# Side-chain swaps in a minibinder against a thioredoxin domain-containing protein

A tyrosine set among the aspartates of one helix marked the site on the target, a thioredoxin domain-containing protein from Bacteroidales. Beside it ran a loop bearing two glutamates. The binder was a 64-residue minibinder. All structures were computed, and each swap's effect was deduced from those predictions rather than measured.

Target sequence: MKKILLTLAAVMAFITVASAQDFPNVSVEDRSGKEIMTKELLGKPMIVSFWAITCKPCIMELNAMNDMYYDWLDEADFEIVAVSIDDARSSSRAKAMSSEWEFTCLYDVNQDMKRAMNVSLTPQTFIVDAEGNIVYSHSGYTPGSEVELFEKIKEIANE

Starting binder: MPRFTPDPDNPAEIARFFRARLAEIRAEGGPGSRARIRRLRRHVMRRYGESLDPEFRRLLAAFD

A model of the two together, with the target as the first chain:
Amino acid sequence: MKKILLTLAAVMAFITVASAQDFPNVSVEDRSGKEIMTKELLGKPMIVSFWAITCKPCIMELNAMNDMYYDWLDEADFEIVAVSIDDARSSSRAKAMSSEWEFTCLYDVNQDMKRAMNVSLTPQTFIVDAEGNIVYSHSGYTPGSEVELFEKIKEIANE
Amino acid sequence: MPRFTPDPDNPAEIARFFRARLAEIRAEGGPGSRARIRRLRRHVMRRYGESLDPEFRRLLAAFD
Repeated sequence: MKKILLTLAAVMAFITVASAQDFPNVSVEDRSGKEIMTKELLGKPMIVSFWAITCKPCIMELNAMNDMYYDWLDEADFEIVAVSIDDARSSSRAKAMSSEWEFTCLYDVNQDMKRAMNVSLTPQTFIVDAEGNIVYSHSGYTPGSEVELFEKIKEIANE
Repeated sequence: MPRFTPDPDNPAEIARFFRARLAEIRAEGGPGSRARIRRLRRHVMRRYGESLDPEFRRLLAAFD
């Protein structure tokens, strides 16, 4: 009886710990400067990639993902969300630099999303499932690692 | 709201996806809009062009 009770408690604790972090609901801007609440983004798995105008590895990663974007959408139902952490003084430049990216681009001009997701350095990438659980997190970029990121979200989208 | 993804075997959904995405790009505007529309059209033609109905193919040709 003692062993069975300890096993159930461990399973209950494991289930509780296995609950992922919630995706925040904060205000960001879209490309036109319109307010978007971030919970409006939920509904399918998404890659959330934080970048800044001064971050060369971020630009390399997002350019690589942009080149593959439509090819990847042929294989899985998901979205890419690029989030600039540049403040209001730099937001026009962030919008210009991201003007050709095919995926969703958002601008965290007040840095509320950056704070809510504990982002300090860029690149910072998350995978968020359709329900808003943060299921993957990675800092940095090495050329080619965007393929590994795609394979991971493809598994989640095709479950 | 996440972007709509069409059933690749459904021409009506493919047309709806193209129109919705095009409207989104135009509403957002900016210097990259022409390039984004060109890539969208290329993608739809490459991915779905062999299975597109004639009315949708004419729709795509109208957006050059």

Each design was made from, and compared with, the best so far, called the parent sequence.

## The binder's helices and the acidic surface

The first design combined R21K/R36H/R39T, and the predicted consequence for complex formation was a loss. Binder Arg21, in helix 1, and Arg36 and Arg39, in helix 2, had hydrogen-bonded to the backbone of target Glu102, Trp101 and Glu100, respectively, and Arg39 had also formed a salt bridge with Glu102. The variant could not be placed reliably, and no single swap could be blamed.

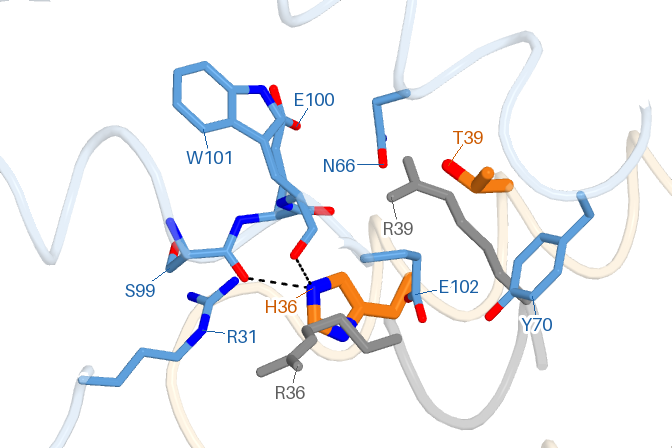
R36H/R39T near target Arg31, Glu100, Trp101 and Glu102, with old side chains in gray, new ones in orange and target residues in blue. In every panel, a dashed line is a polar contact in that particular model; some don't hold up in repeat predictions, and the text doesn't count them.

R21P seemed not to matter for predicted binding. Proline gave up the hydrogen bond to target Glu102 and the binder shifted, losing some N-terminal contacts while its Thr5 met target Asp74 and its Arg36 met target Trp101. These changes may have offset one another, and the swap was not kept.

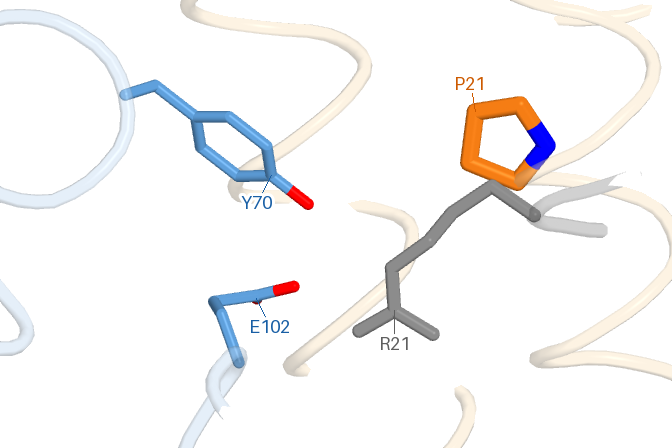
R21P with target Tyr70 and Glu102.

When R36Y was modeled, the complex was destabilized. Binder Arg36 had lain against target Glu100 and Glu102 and bonded to the Trp101 backbone, despite the like charge of target Arg31 nearby. Tyrosine removed that repulsion but left the binding mode uncertain, suggesting that a flexible cation suited this acidic loop better than a rigid ring.

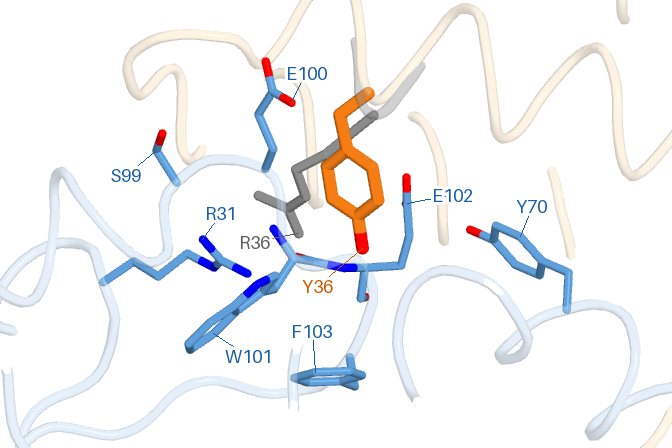
R36Y laid onto the parent's pose, near target Arg31, Glu100, Trp101 and Glu102.

In terms of predicted binding, M45L left the binder on par with the parent sequence. Neither hydrophobic side chain held a contact with the target from this helix 2 position. Binder Arg3 gained packing against target Glu79, to no evident benefit, and methionine stayed.

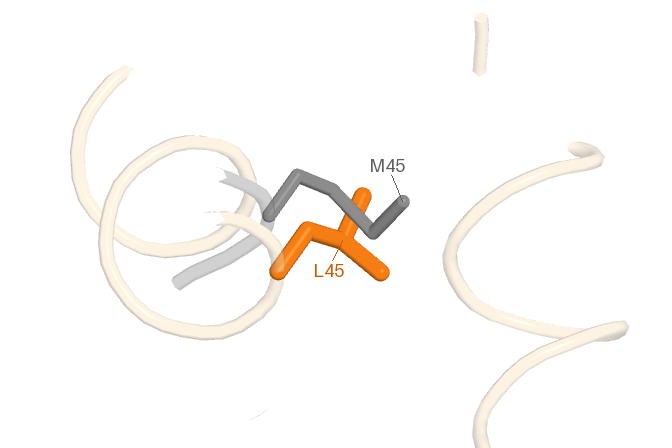
M45L, with no target residue close enough to draw.

Computationally, the binder carrying R39A bound unfavorably compared with the parent sequence. Alanine's methyl group could replace neither the salt bridge to target Glu102 nor the hydrogen bond to the Glu100 backbone, and no dependable complex emerged. This single swap indicated that binder Arg39 mattered in its own right.

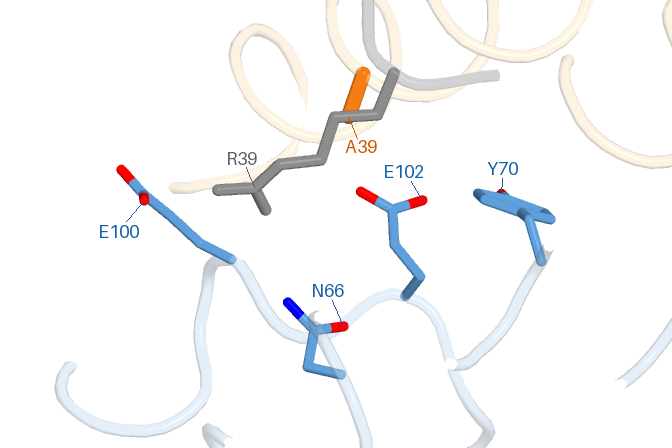
R39A with target Asn66, Tyr70, Glu100 and Glu102.

P2T/P31N/R39V yielded a binder expected to grip the target less firmly. In the binder's loops, Pro2 had rested on target Leu42, Gly43 and Lys44, and Pro31 on target Ser99. The new placement was uncertain. Losing Arg39 was a plausible cause, although the proline swaps may have contributed.

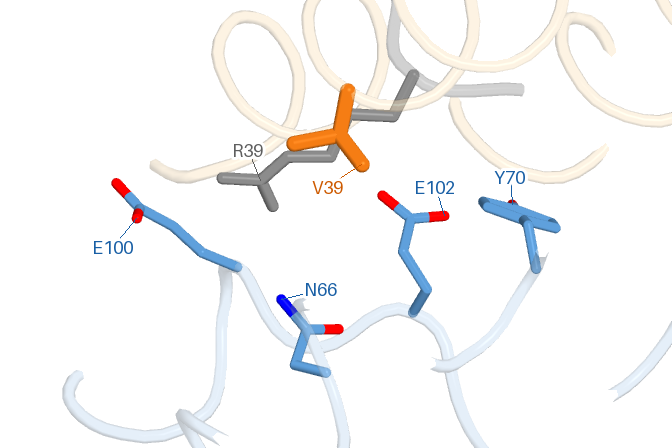
R39V with target Asn66, Tyr70, Glu100 and Glu102.

For R47N, the computed effect on complex formation was a loss. Binder Arg47, farther along helix 2, had formed a salt bridge with target Asp74, whereas the variant had no well-defined position on the target. Asparagine, shorter and neutral, probably could not substitute for that ion pair.

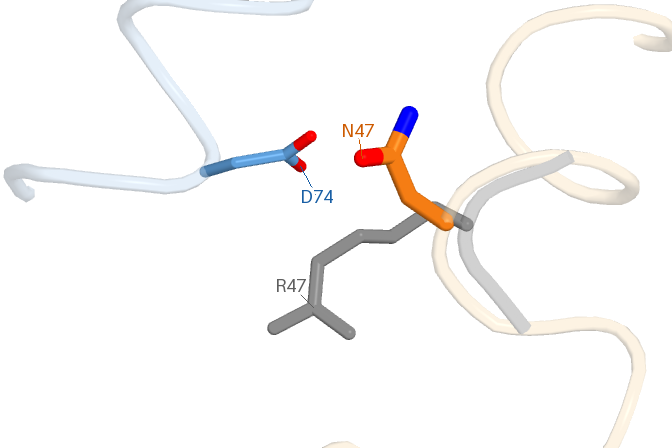
R47N laid onto the parent's pose, beside target Asp74.

R39H appeared to hurt modeled binding, and its contacts could not be assigned with confidence. Like alanine, valine and threonine before it, the mostly uncharged histidine lacked arginine's reach and steady positive charge, which the contacts with target Glu100 and Glu102 probably required. The starting binder remained the parent sequence.

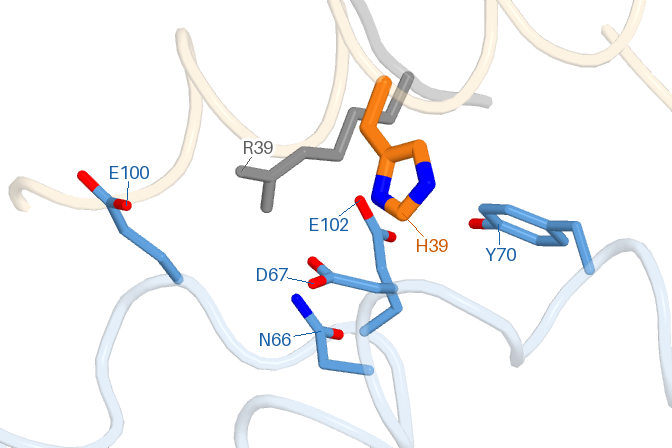
R39H with target Asp67, Tyr70, Glu100 and Glu102.

## The N-terminal loop

When P2I was modeled, the complex was essentially unaffected. Isoleucine kept the packing against target Lys44 but lost that against Leu42 and Gly43, suggesting that those two contacts contributed little. The swap was not carried forward.

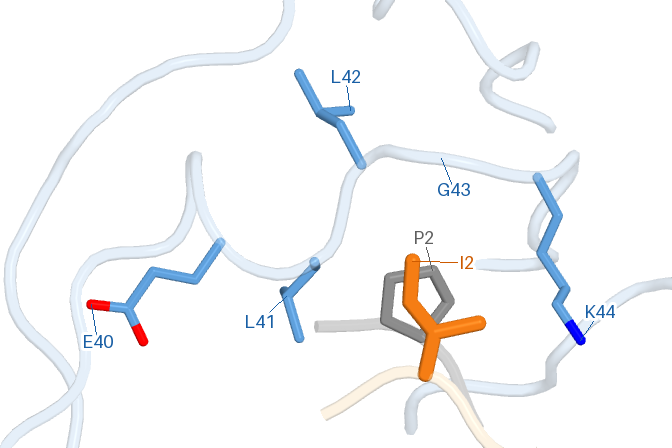
P2I with target Leu42, Gly43 and Lys44.

For binding the target, N10D was predicted to be superior, and this design became the parent sequence. Neither asparagine nor aspartate engaged the target consistently from this loop position, so the effect was presumably indirect. Binder Phe17 now packed against target Tyr70, binder Arg21 hydrogen-bonded to the same tyrosine, and binder Thr5 bonded to the backbone of target Leu73. Losses included the hydrogen bonds from binder Met1 and Arg3 to target Glu40 and Glu102, respectively.

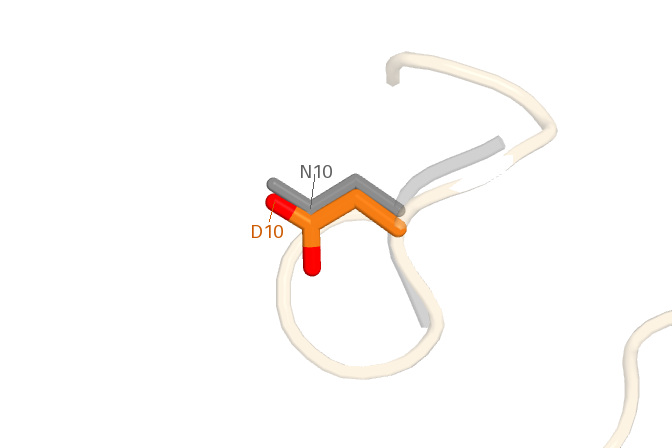
N10D, with the old binder laid onto the new pose and no target residue close enough to draw.

## Helix 2, from the glutamate loop to the target helix

Computationally, the binder carrying H43I bound far less favorably than the parent sequence. Binder His43 had leaned on target Tyr70, and with isoleucine no trustworthy arrangement was found. A flat, polar ring probably suited the tyrosine and its acidic neighbors better than a branched hydrocarbon did.

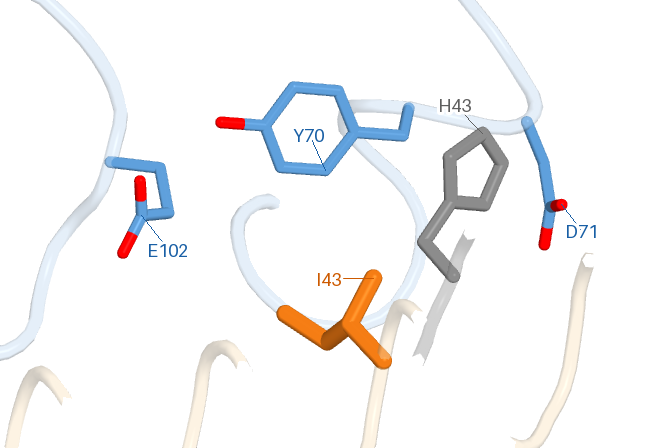
H43I with target Tyr70, Asp71 and Glu102.

G32Y/A35E/Y48R gave a binder predicted to hold the target less firmly. Binder Gly32 had grazed target Ser99 and Glu100, binder Ala35 had sat against Glu100, and binder Tyr48 had brushed target Asp74. The variant's docking was unresolved. Added bulk at position 32 or repulsion between binder Glu35 and target Glu100 might have been responsible, but no swap was tested alone.

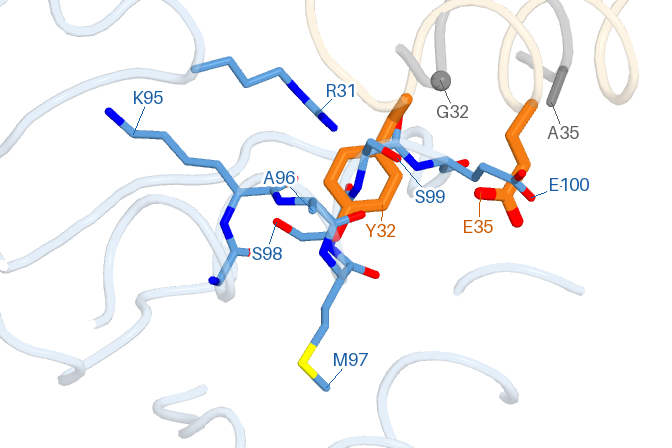
G32Y/A35E laid onto the parent's pose, near target Arg31, Ser99 and Glu100.

## The binder's loops and the surface around target Leu73

T5M brought a predicted gain in complex formation and was kept alongside N10D. Threonine had hydrogen-bonded to the backbone of target Leu73 and touched Asp74; methionine packed against both residues, its longer nonpolar chain plausibly suiting the leucine. Elsewhere, binder His43 gained contact with target Asp71, and binder His43 and Tyr48 both gained hydrogen bonds to target Asp74.

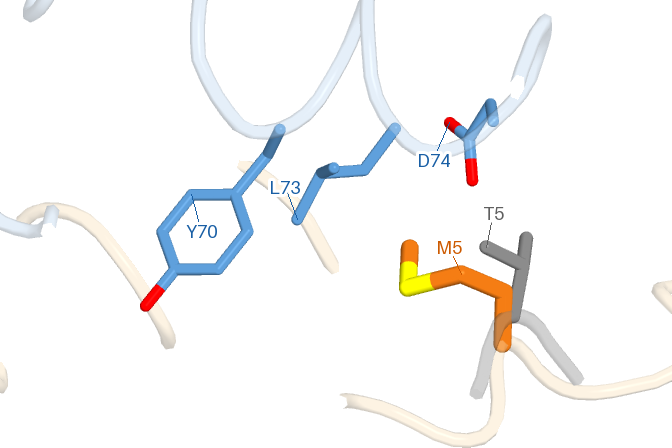
T5M with target Tyr70, Leu73 and Asp74.

P2A seemed to help computed binding and joined the parent sequence. Proline had touched target Lys44, whereas alanine made no lasting contact, so the contacts did not explain the gain. A freer backbone at the terminus was one possibility, although isoleucine had brought no benefit in the starting binder.

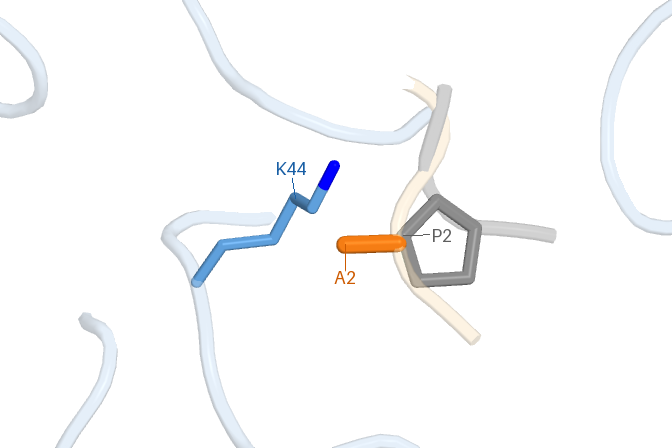
P2A with target Lys44.

When D9N was modeled, the complex was destabilized, and aspartate was retained. Neither residue had a stable target contact from this loop position. A hydrogen bond from the backbone of binder Gly32 to target Ser99 disappeared, but its link to the removed charge was unclear.

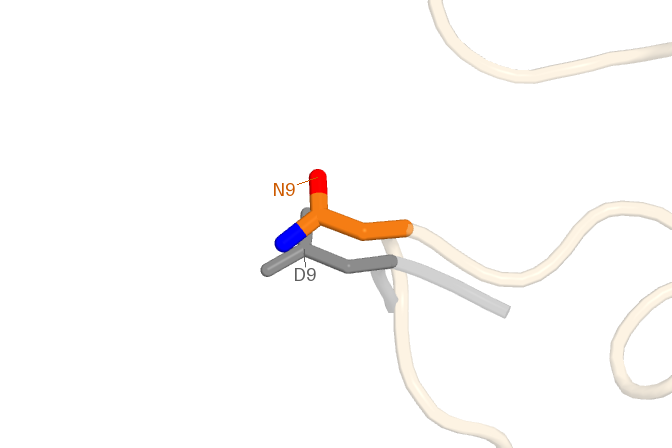
D9N, with no target residue close enough to draw.

In terms of predicted binding, R3P/D53T/D64A made the binder superior to the parent sequence, and all three swaps were kept. Binder Arg3 had by then only skimmed target Asp77, whereas Pro3 packed against target Leu73. Binder Ala2 also reached Leu73, and the backbones of binder Met1 and Ala2 hydrogen-bonded to target Thr104 and Glu79, respectively. Binder positions 53 and 64 had no persistent target contact before or after. A better-seated N-terminus or the altered overall charge could have helped, but the swaps' contributions were not separated.

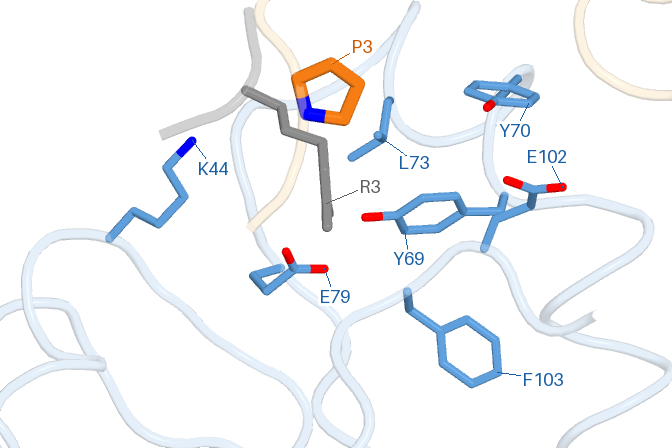
R3P with target Lys44, Tyr69, Tyr70, Leu73 and Glu79.

## The whole interface

The best design carried P2A/R3P/T5M/N10D/D53T/D64A. It was predicted to bind far better than the starting binder, with a confidently modeled interface.

Final binder: MAPFMPDPDDPAEIARFFRARLAEIRAEGGPGSRARIRRLRRHVMRRYGESLTPEFRRLLAAFA

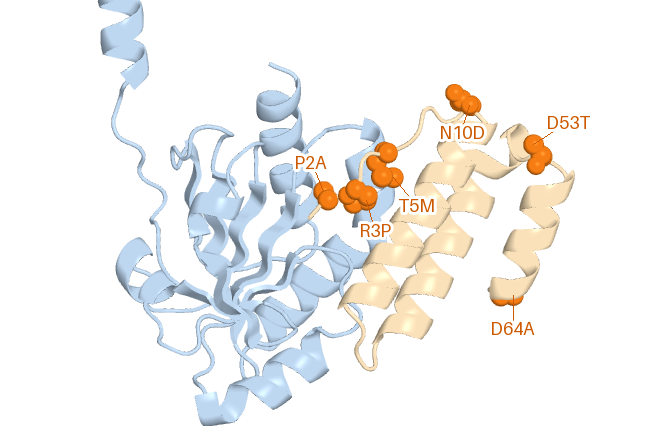
The final complex, with the target in pale blue, the binder in pale orange and side chains that differ from the start as orange spheres.

The predictions favored long, positive side chains along binder helix 2, facing the target's acids. In the final model, Arg36 paired with target Glu102, Arg39 with Asp67 and Arg47 with Asp74; binder Arg46 paired with target Asp71 but was never varied. Target Tyr70 was surrounded by binder Met5, Phe17, Arg21, Arg39, Leu40 and His43, with histidine strongly preferred to isoleucine at position 43. Target Leu73 was covered by the binder's nonpolar Ala2, Pro3 and Met5. Aspartate was favored over asparagine at binder positions 9 and 10, apparently indirectly.

The changes to avoid, according to the predictions, were replacing binder Arg36, Arg39 or Arg47 with neutral residues, putting a branched hydrocarbon at position 43 and, less certainly, adding bulk or negative charge opposite target Ser99 and Glu100.